Interviewer: How does a small helical binder grip a long surface where oily and aromatic side chains lie among charged ones? That is the problem posed by this site on the flagellar protein FliJ from Streptococcus.

The target sequence is: MNHDQQLSELIRKEDFLYQKERAILKEKRSLEDEMNRFEGYSFEAHRLLWNSFESYPSSRNLFDQLQEEVLHESRKMSNSYLEELEELDRQKRKIEDDLNDIYHERKKIYLEQESDNGNRSLSR

The starting minibinder, 75 residues long, is: PEEAEEELEEILEDLDEDDAEEIREAFRERMAEVLEQARELVGDEDEAAEVYQGAAESLLAMIQAFVEALLRRNS

A model of the two together, with the target as the first chain:
């Protein structure tokens, strides 16, 4: 494979990786928006439970139990969001590593081209 | 009570029927427990109904959050 074919293949890989990176960032933003909406609903549920806790002193133990149940389910869902965000971050780091590898491979090809041209210049 | 059931059906409207029925049965079961506990604790039917409504509002907010997450992941 000559230098031009090697560079063309690397440029194609680089373009694919940039497209994948943009898709990951878009998905990450969508997931962050979803997580924020869920946390808003969870906050509202806790606020309503607190209001009921204050309003009905004879039923405080019941509303304490409900708060613990809501907190438990909210934590499970929040952890699920965080795990997905961590996976997206891992994928993004892999893409960054691959792009760095492509940068070094292109630099190697450029230096090989300079060496070839330098040898020709020295042969007068 | 009827208002809580109506609000639940609005939340479940776009969800798969099997998932919707599972959530509906869980809500009904938990709210029946809430009403029984409230009646034992307060002894006043009007206050027990208010306790029921406060619990229903809170649980429906959480159900809304879970259903919305389910629908977004399945779309």

Designer: It has to cover the nonpolar patches while leaving polar groups with partners or water. The binder's third helix makes most of the contacts, from target Tyr56 at one end of the site to Glu34 and Glu84 at the other, with support from its second helix. All the structures and binding effects here are computed, and would need confirming by experiment.

Interviewer: What happens with A65P, in the third helix?

Designer: It is predicted to weaken binding. Binder Ala65 rests against target Phe38 and Tyr41, and with proline there the binder cannot be placed reliably. Proline lacks the backbone amide hydrogen that a helix uses for hydrogen bonding, so it probably distorts the stretch facing those rings.

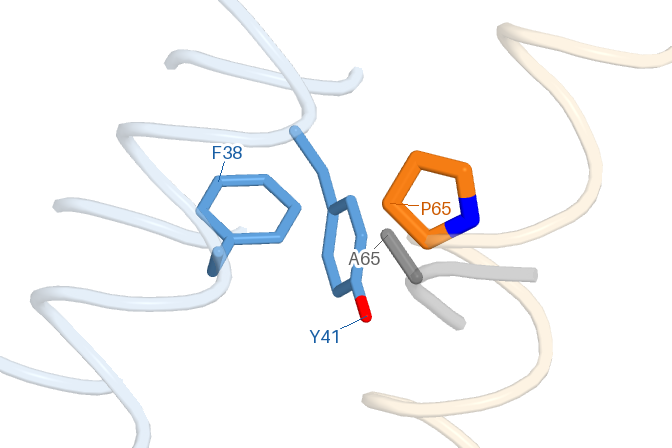
A65P beside target Phe38 and Tyr41, with the old side chain gray, the new one orange and target residues blue. These views use one predicted model apiece and draw its polar contacts as dashes; the description keeps to bonds found in a majority of the models.

Interviewer: And R73M, near the end of that helix?

Designer: Binding is predicted to weaken sharply. Binder Arg73 forms a salt bridge with target Glu84, whereas the mutant has no dependable bound arrangement. Methionine keeps much of the length but none of the charge, which suggests that the polar tip matters here.

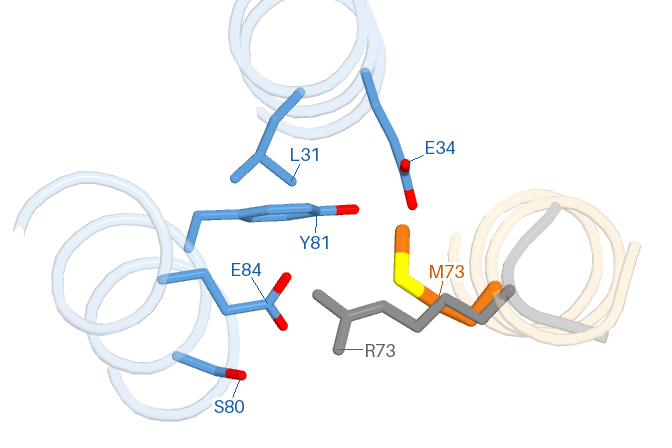
R73M, laid onto the earlier design's pose, with target Ser80, Tyr81 and Glu84.

Interviewer: What about L41Q, in the second helix?

Designer: In the starting design, it is predicted to weaken binding greatly. Binder Leu41 lies against Ser59 in the target's loop, and with glutamine the docking becomes uncertain. This particular design may rely on that nonpolar contact, though so modest a contact hardly explains the size of the loss.

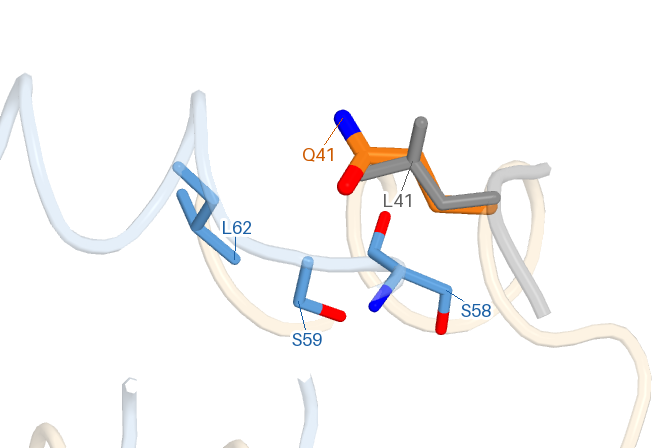
L41Q near target Ser58, Ser59 and Leu62.

Interviewer: Back on the third helix, how does A69L fare?

Designer: This mutant is predicted to weaken binding. Binder Ala69 only grazes target Glu34, Met77 and Tyr81, so there seems to be room, yet leucine yields no trustworthy complex. Its branched, wholly nonpolar side chain may fit poorly in this partly polar space.

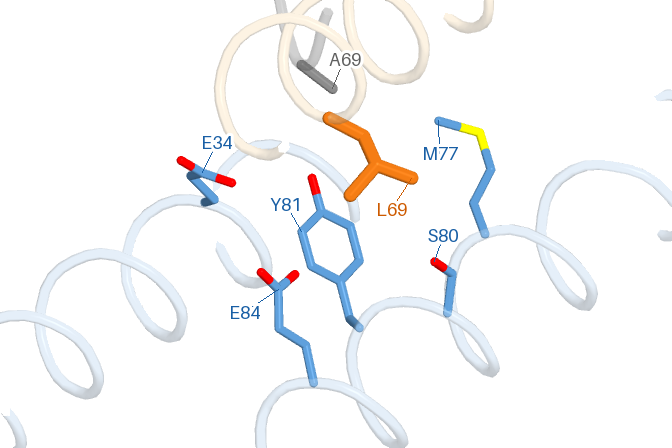
A69L among target Glu34, Met77, Ser80, Tyr81 and Glu84.

Interviewer: And A69Q at the same position?

Designer: That change is predicted to strengthen binding greatly, and the mutant becomes the current lead. Binder Gln69 settles against target Met77, which alanine scarcely reaches. Glutamine plausibly supplies a slender stem for packing and an amide tip that tolerates polar neighbours.

Contacts shift elsewhere too. Binder Ser58 gains a hydrogen bond to the backbone of target Ala45, and binder Arg72 no longer sits near the like charge of target Arg37. Binder Ala65 picks up target Met77 as binder Phe66 loses it, so the benefit may be spread along the helix.

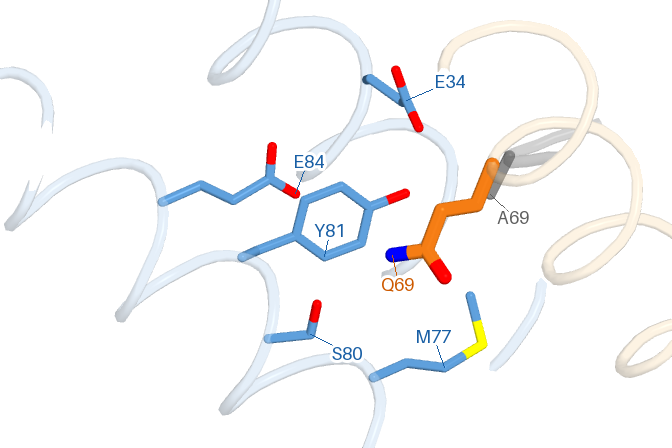
A69Q among target Glu34, Met77, Ser80, Tyr81 and Glu84.

Interviewer: With Gln69 in place, what does R72V do?

Designer: It is predicted to weaken binding severely. In the current lead, Arg72, late in the third helix, leans on target Glu34 and forms salt bridges with both Glu34 and Glu84. The valine mutant has no reliable placement. Valine is probably too short to span that gap, and its branching near the backbone suits helices poorly.

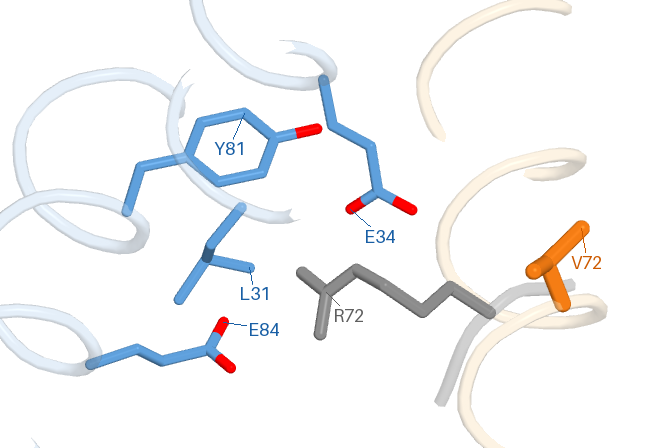
R72V with target Leu31, Glu34, Tyr81 and Glu84.

Interviewer: What about A55G, earlier in that helix?

Designer: Binding is predicted to weaken a great deal. Binder Ala55 only brushes target Phe63 and Leu66, so lost contact says little about why the mutant's position becomes uncertain. Glycine's flexibility may destabilize the helix itself.

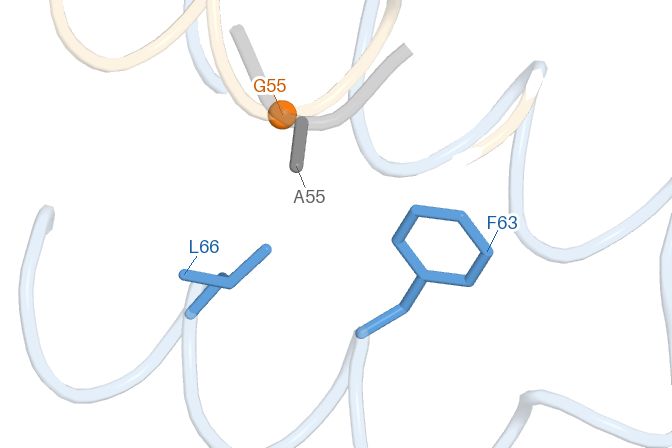
A55G facing target Phe63 and Leu66.

Interviewer: And the opposite exchange next door, G54A?

Designer: This one is predicted to strengthen binding, and it joins Gln69 in the current lead. Binder Gly54 hardly meets target Ser52 and Phe63, whereas alanine sets its methyl group against the Phe63 ring. Binder Leu59, Phe66 and Gln69 also gain contacts with target Leu66, Met77 and Tyr81, respectively, although binder Ser58 loses its bond to target Ala45. Closer packing and a steadier helix could both contribute.

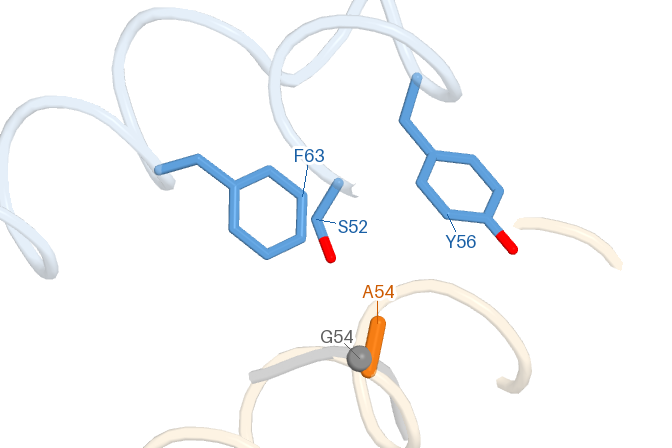
G54A beside target Ser52, Tyr56 and Phe63.

Interviewer: How does R72H compare with that lead?

Designer: It is predicted to weaken binding. Binder His72 touches target Leu31 and Glu34, but replaces arginine's salt bridges to Glu34 and Glu84 with hydrogen bonds. Binder Arg73 also loses its links to target Ser80 and Glu84, and binder Glu68 its hydrogen bond to target Tyr41. The cost may lie in this wider loosening of the polar network.

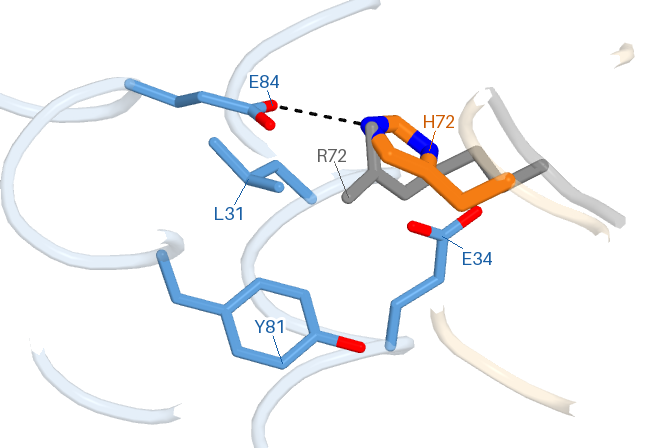
R72H with target Leu31, Glu34, Tyr81 and Glu84.

Interviewer: What if Q69A restores the original alanine?

Designer: The reversal is predicted to weaken binding, so Gln69 stays. Glutamine lies against target Met77 and Tyr81, while alanine just skims Tyr81. Binder Arg72 also loses both salt bridges and again approaches target Arg37. That suggests glutamine both fills space and helps keep nearby charges well paired.

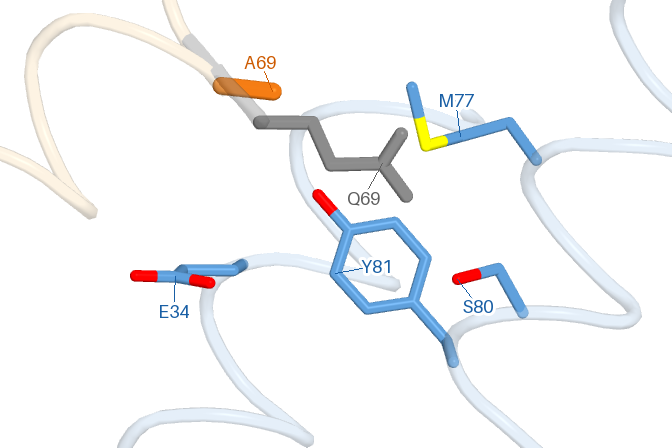
Q69A near target Glu34, Met77, Ser80 and Tyr81.

Interviewer: In the middle of the third helix, what comes of M62H?

Designer: Binding is predicted to weaken. Binder Met62 nestles among target Ser42, Ala45, Val70, Glu73 and Ser74. Histidine keeps the packing against Val70 and hydrogen-bonds to Glu73, but gives up the rest. A rigid polar ring apparently follows this groove less well than a flexible chain, even with a new hydrogen bond.

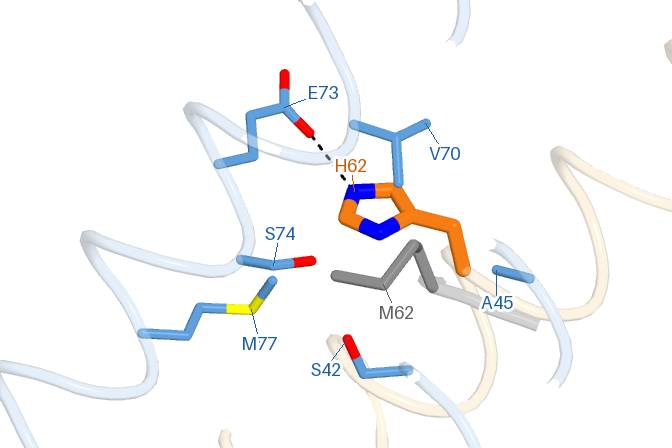
M62H among target Ser42, Ala45, Val70, Glu73 and Ser74.

Interviewer: And V51M, toward the start of that helix?

Designer: That is predicted to weaken binding substantially. Binder Val51 fits among target Tyr56, Ser59 and Phe63, and methionine leaves the bound arrangement unresolved. Both are nonpolar, so shape is the likely issue: the longer chain may overfill a shallow recess.

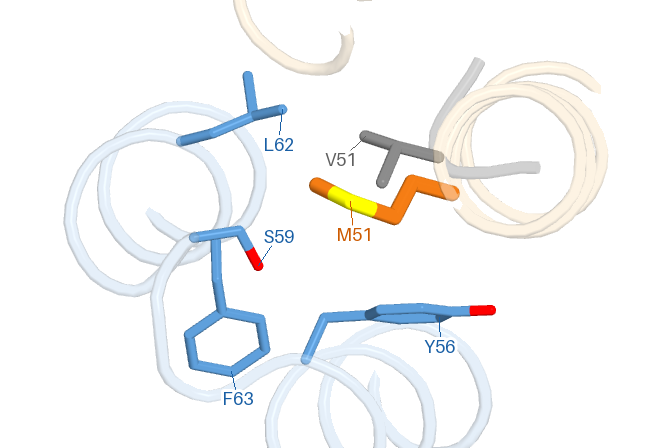
V51M with target Tyr56, Ser59, Leu62 and Phe63.

Interviewer: What is the prediction for R72Y?

Designer: Binding is predicted to stay about the same, and the current lead keeps arginine. Binder Tyr72 gives up the salt bridges but lies against target Leu31 and Glu34, and binder Arg73 keeps its bridge to target Glu84. Taken with valine and histidine, this suggests that a large side chain can trade charge for packing here, provided its neighbour stays engaged.

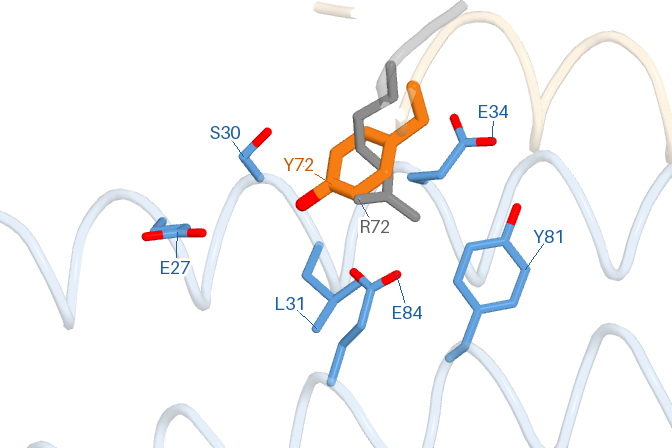
R72Y with target Leu31, Glu34, Tyr81 and Glu84.

Interviewer: How does L41Q behave in the current lead?

Designer: Here predicted binding is essentially unchanged, and leucine stays. Binder Gln41 exchanges leucine's packing against target Ser59 for glancing contact with Ser58, Ser59, Asn61 and Leu62. The same change is very costly in the starting design, so perhaps the interface with Ala54 and Gln69 depends less on this edge.

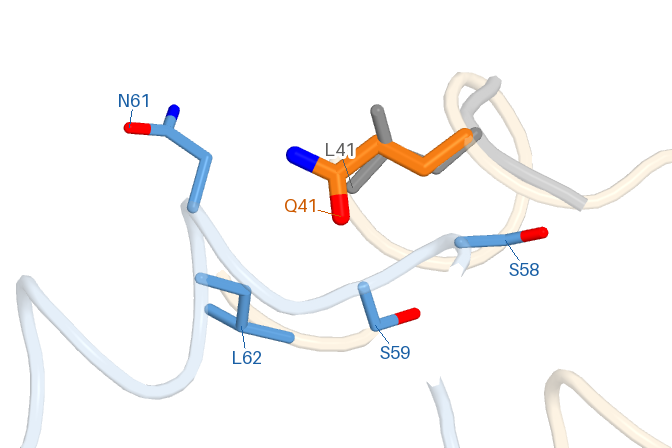
L41Q near target Ser58, Ser59, Asn61 and Leu62.

Interviewer: One turn back along the second helix, what about Q37F?

Designer: It is predicted to weaken binding markedly. Binder Gln37 rests on target Leu62, and the phenylalanine mutant cannot be docked with confidence. A ring next to leucine is chemically reasonable, but this one may be too bulky for the space.

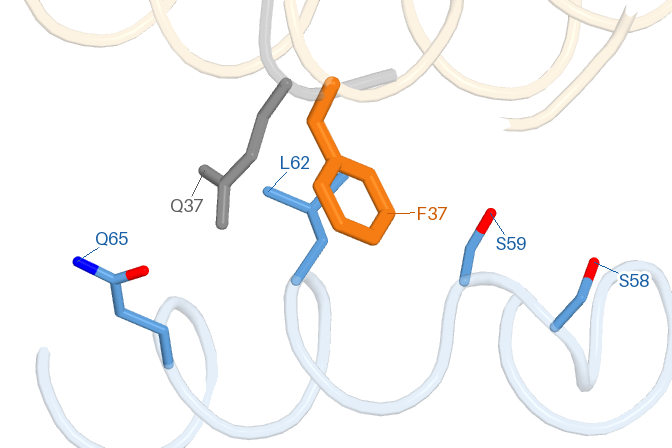
Q37F beside target Ser58, Ser59, Leu62 and Gln65.

Interviewer: What does Q69H do?

Designer: Histidine is predicted to weaken binding. It keeps glutamine's contacts with target Met77 and Tyr81, and even adds a hydrogen bond to Tyr81. However, binder Arg72 loses its bridge to target Glu84 and sits near target Arg37, while binder Arg73 loses its bond to target Ser80. As with alanine, the penalty seems to arise among the neighbours.

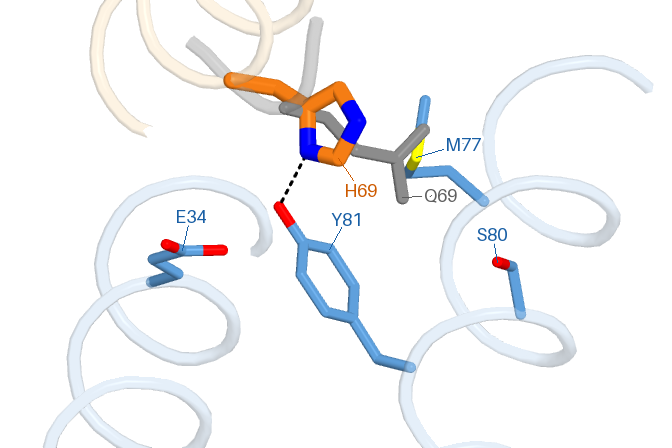
Q69H near target Glu34, Met77, Ser80 and Tyr81.

Interviewer: And E47S, early in the third helix?

Designer: Binding is predicted to weaken sharply. Binder Glu47 lies against target Tyr56, while serine makes no lasting contact. Far along the helix, binder Phe66 loses target Met77 and binder Gln69 loses target Tyr81. Glutamate's reach may therefore help seat the whole helix.

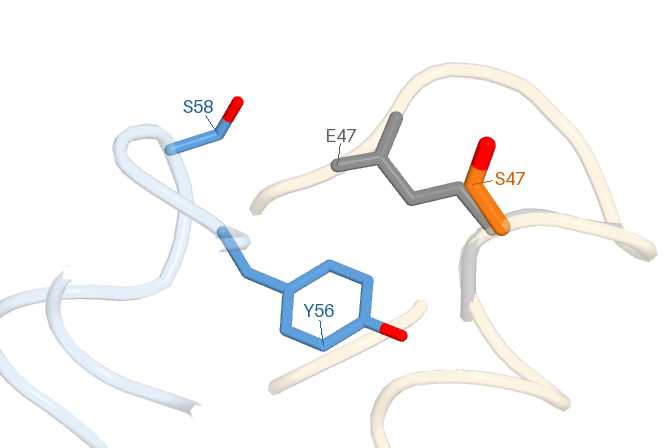
E47S beside target Tyr56 and Ser58.

Interviewer: Farther along that helix, how does F66K fare?

Designer: It is predicted to strengthen binding, and this mutant becomes the current lead. Binder Phe66 presses against target Met77, whereas lysine only grazes it and binder Ala65 gains that contact. These contacts do not clearly explain the improvement. Removing the ring may let the helix settle differently, or lysine may suit a partly exposed position.

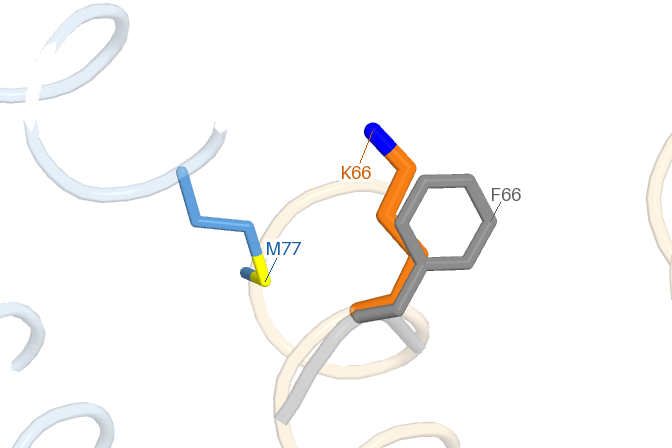
F66K next to target Met77.

Interviewer: Which design comes out best overall?

Designer: The one carrying G54A, F66K and A69Q. Together these changes are predicted to strengthen binding greatly over the start, with a confidently modelled interface.

Its sequence is: PEEAEEELEEILEDLDEDDAEEIREAFRERMAEVLEQARELVGDEDEAAEVYQAAAESLLAMIQAKVEQLLRRNS

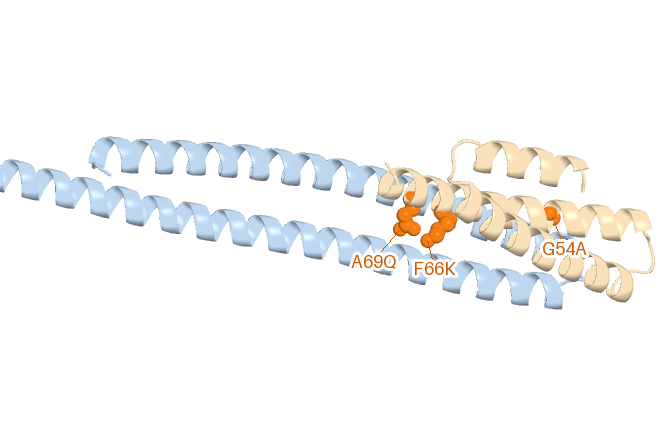
The whole final complex, with the target pale blue, the binder pale orange and side chains that differ from the start as orange spheres.

Interviewer: So what does this target want from a binder?

Designer: The predictions favor a steady third helix with closely fitted side chains. At the target's loop, binder Glu47 and Glu50 meet target Tyr56, while compact Val51 and Ala54 meet target Phe63. In the middle, flexible Met62 fills the groove by target Val70, and small Ala65 sits against target Phe38 and Tyr41. The second helix adds Val34 and Gln37 against target Leu62, and Arg30 opposite target Glu69.

At the other end, they favor glutamine at binder position 69, against target Met77, Ser80 and Tyr81, and lysine over phenylalanine at 66. Binder Arg72 and Arg73 engage the target's glutamates, though tyrosine serves about as well at 72.

They argue against proline or glycine within the contact helix, extra bulk at binder positions 37 and 51, short side chains at 47 and 72, and loss of the charged tip at 73. They also disfavor gaining a hydrogen bond at the expense of broad packing or neighbouring salt bridges.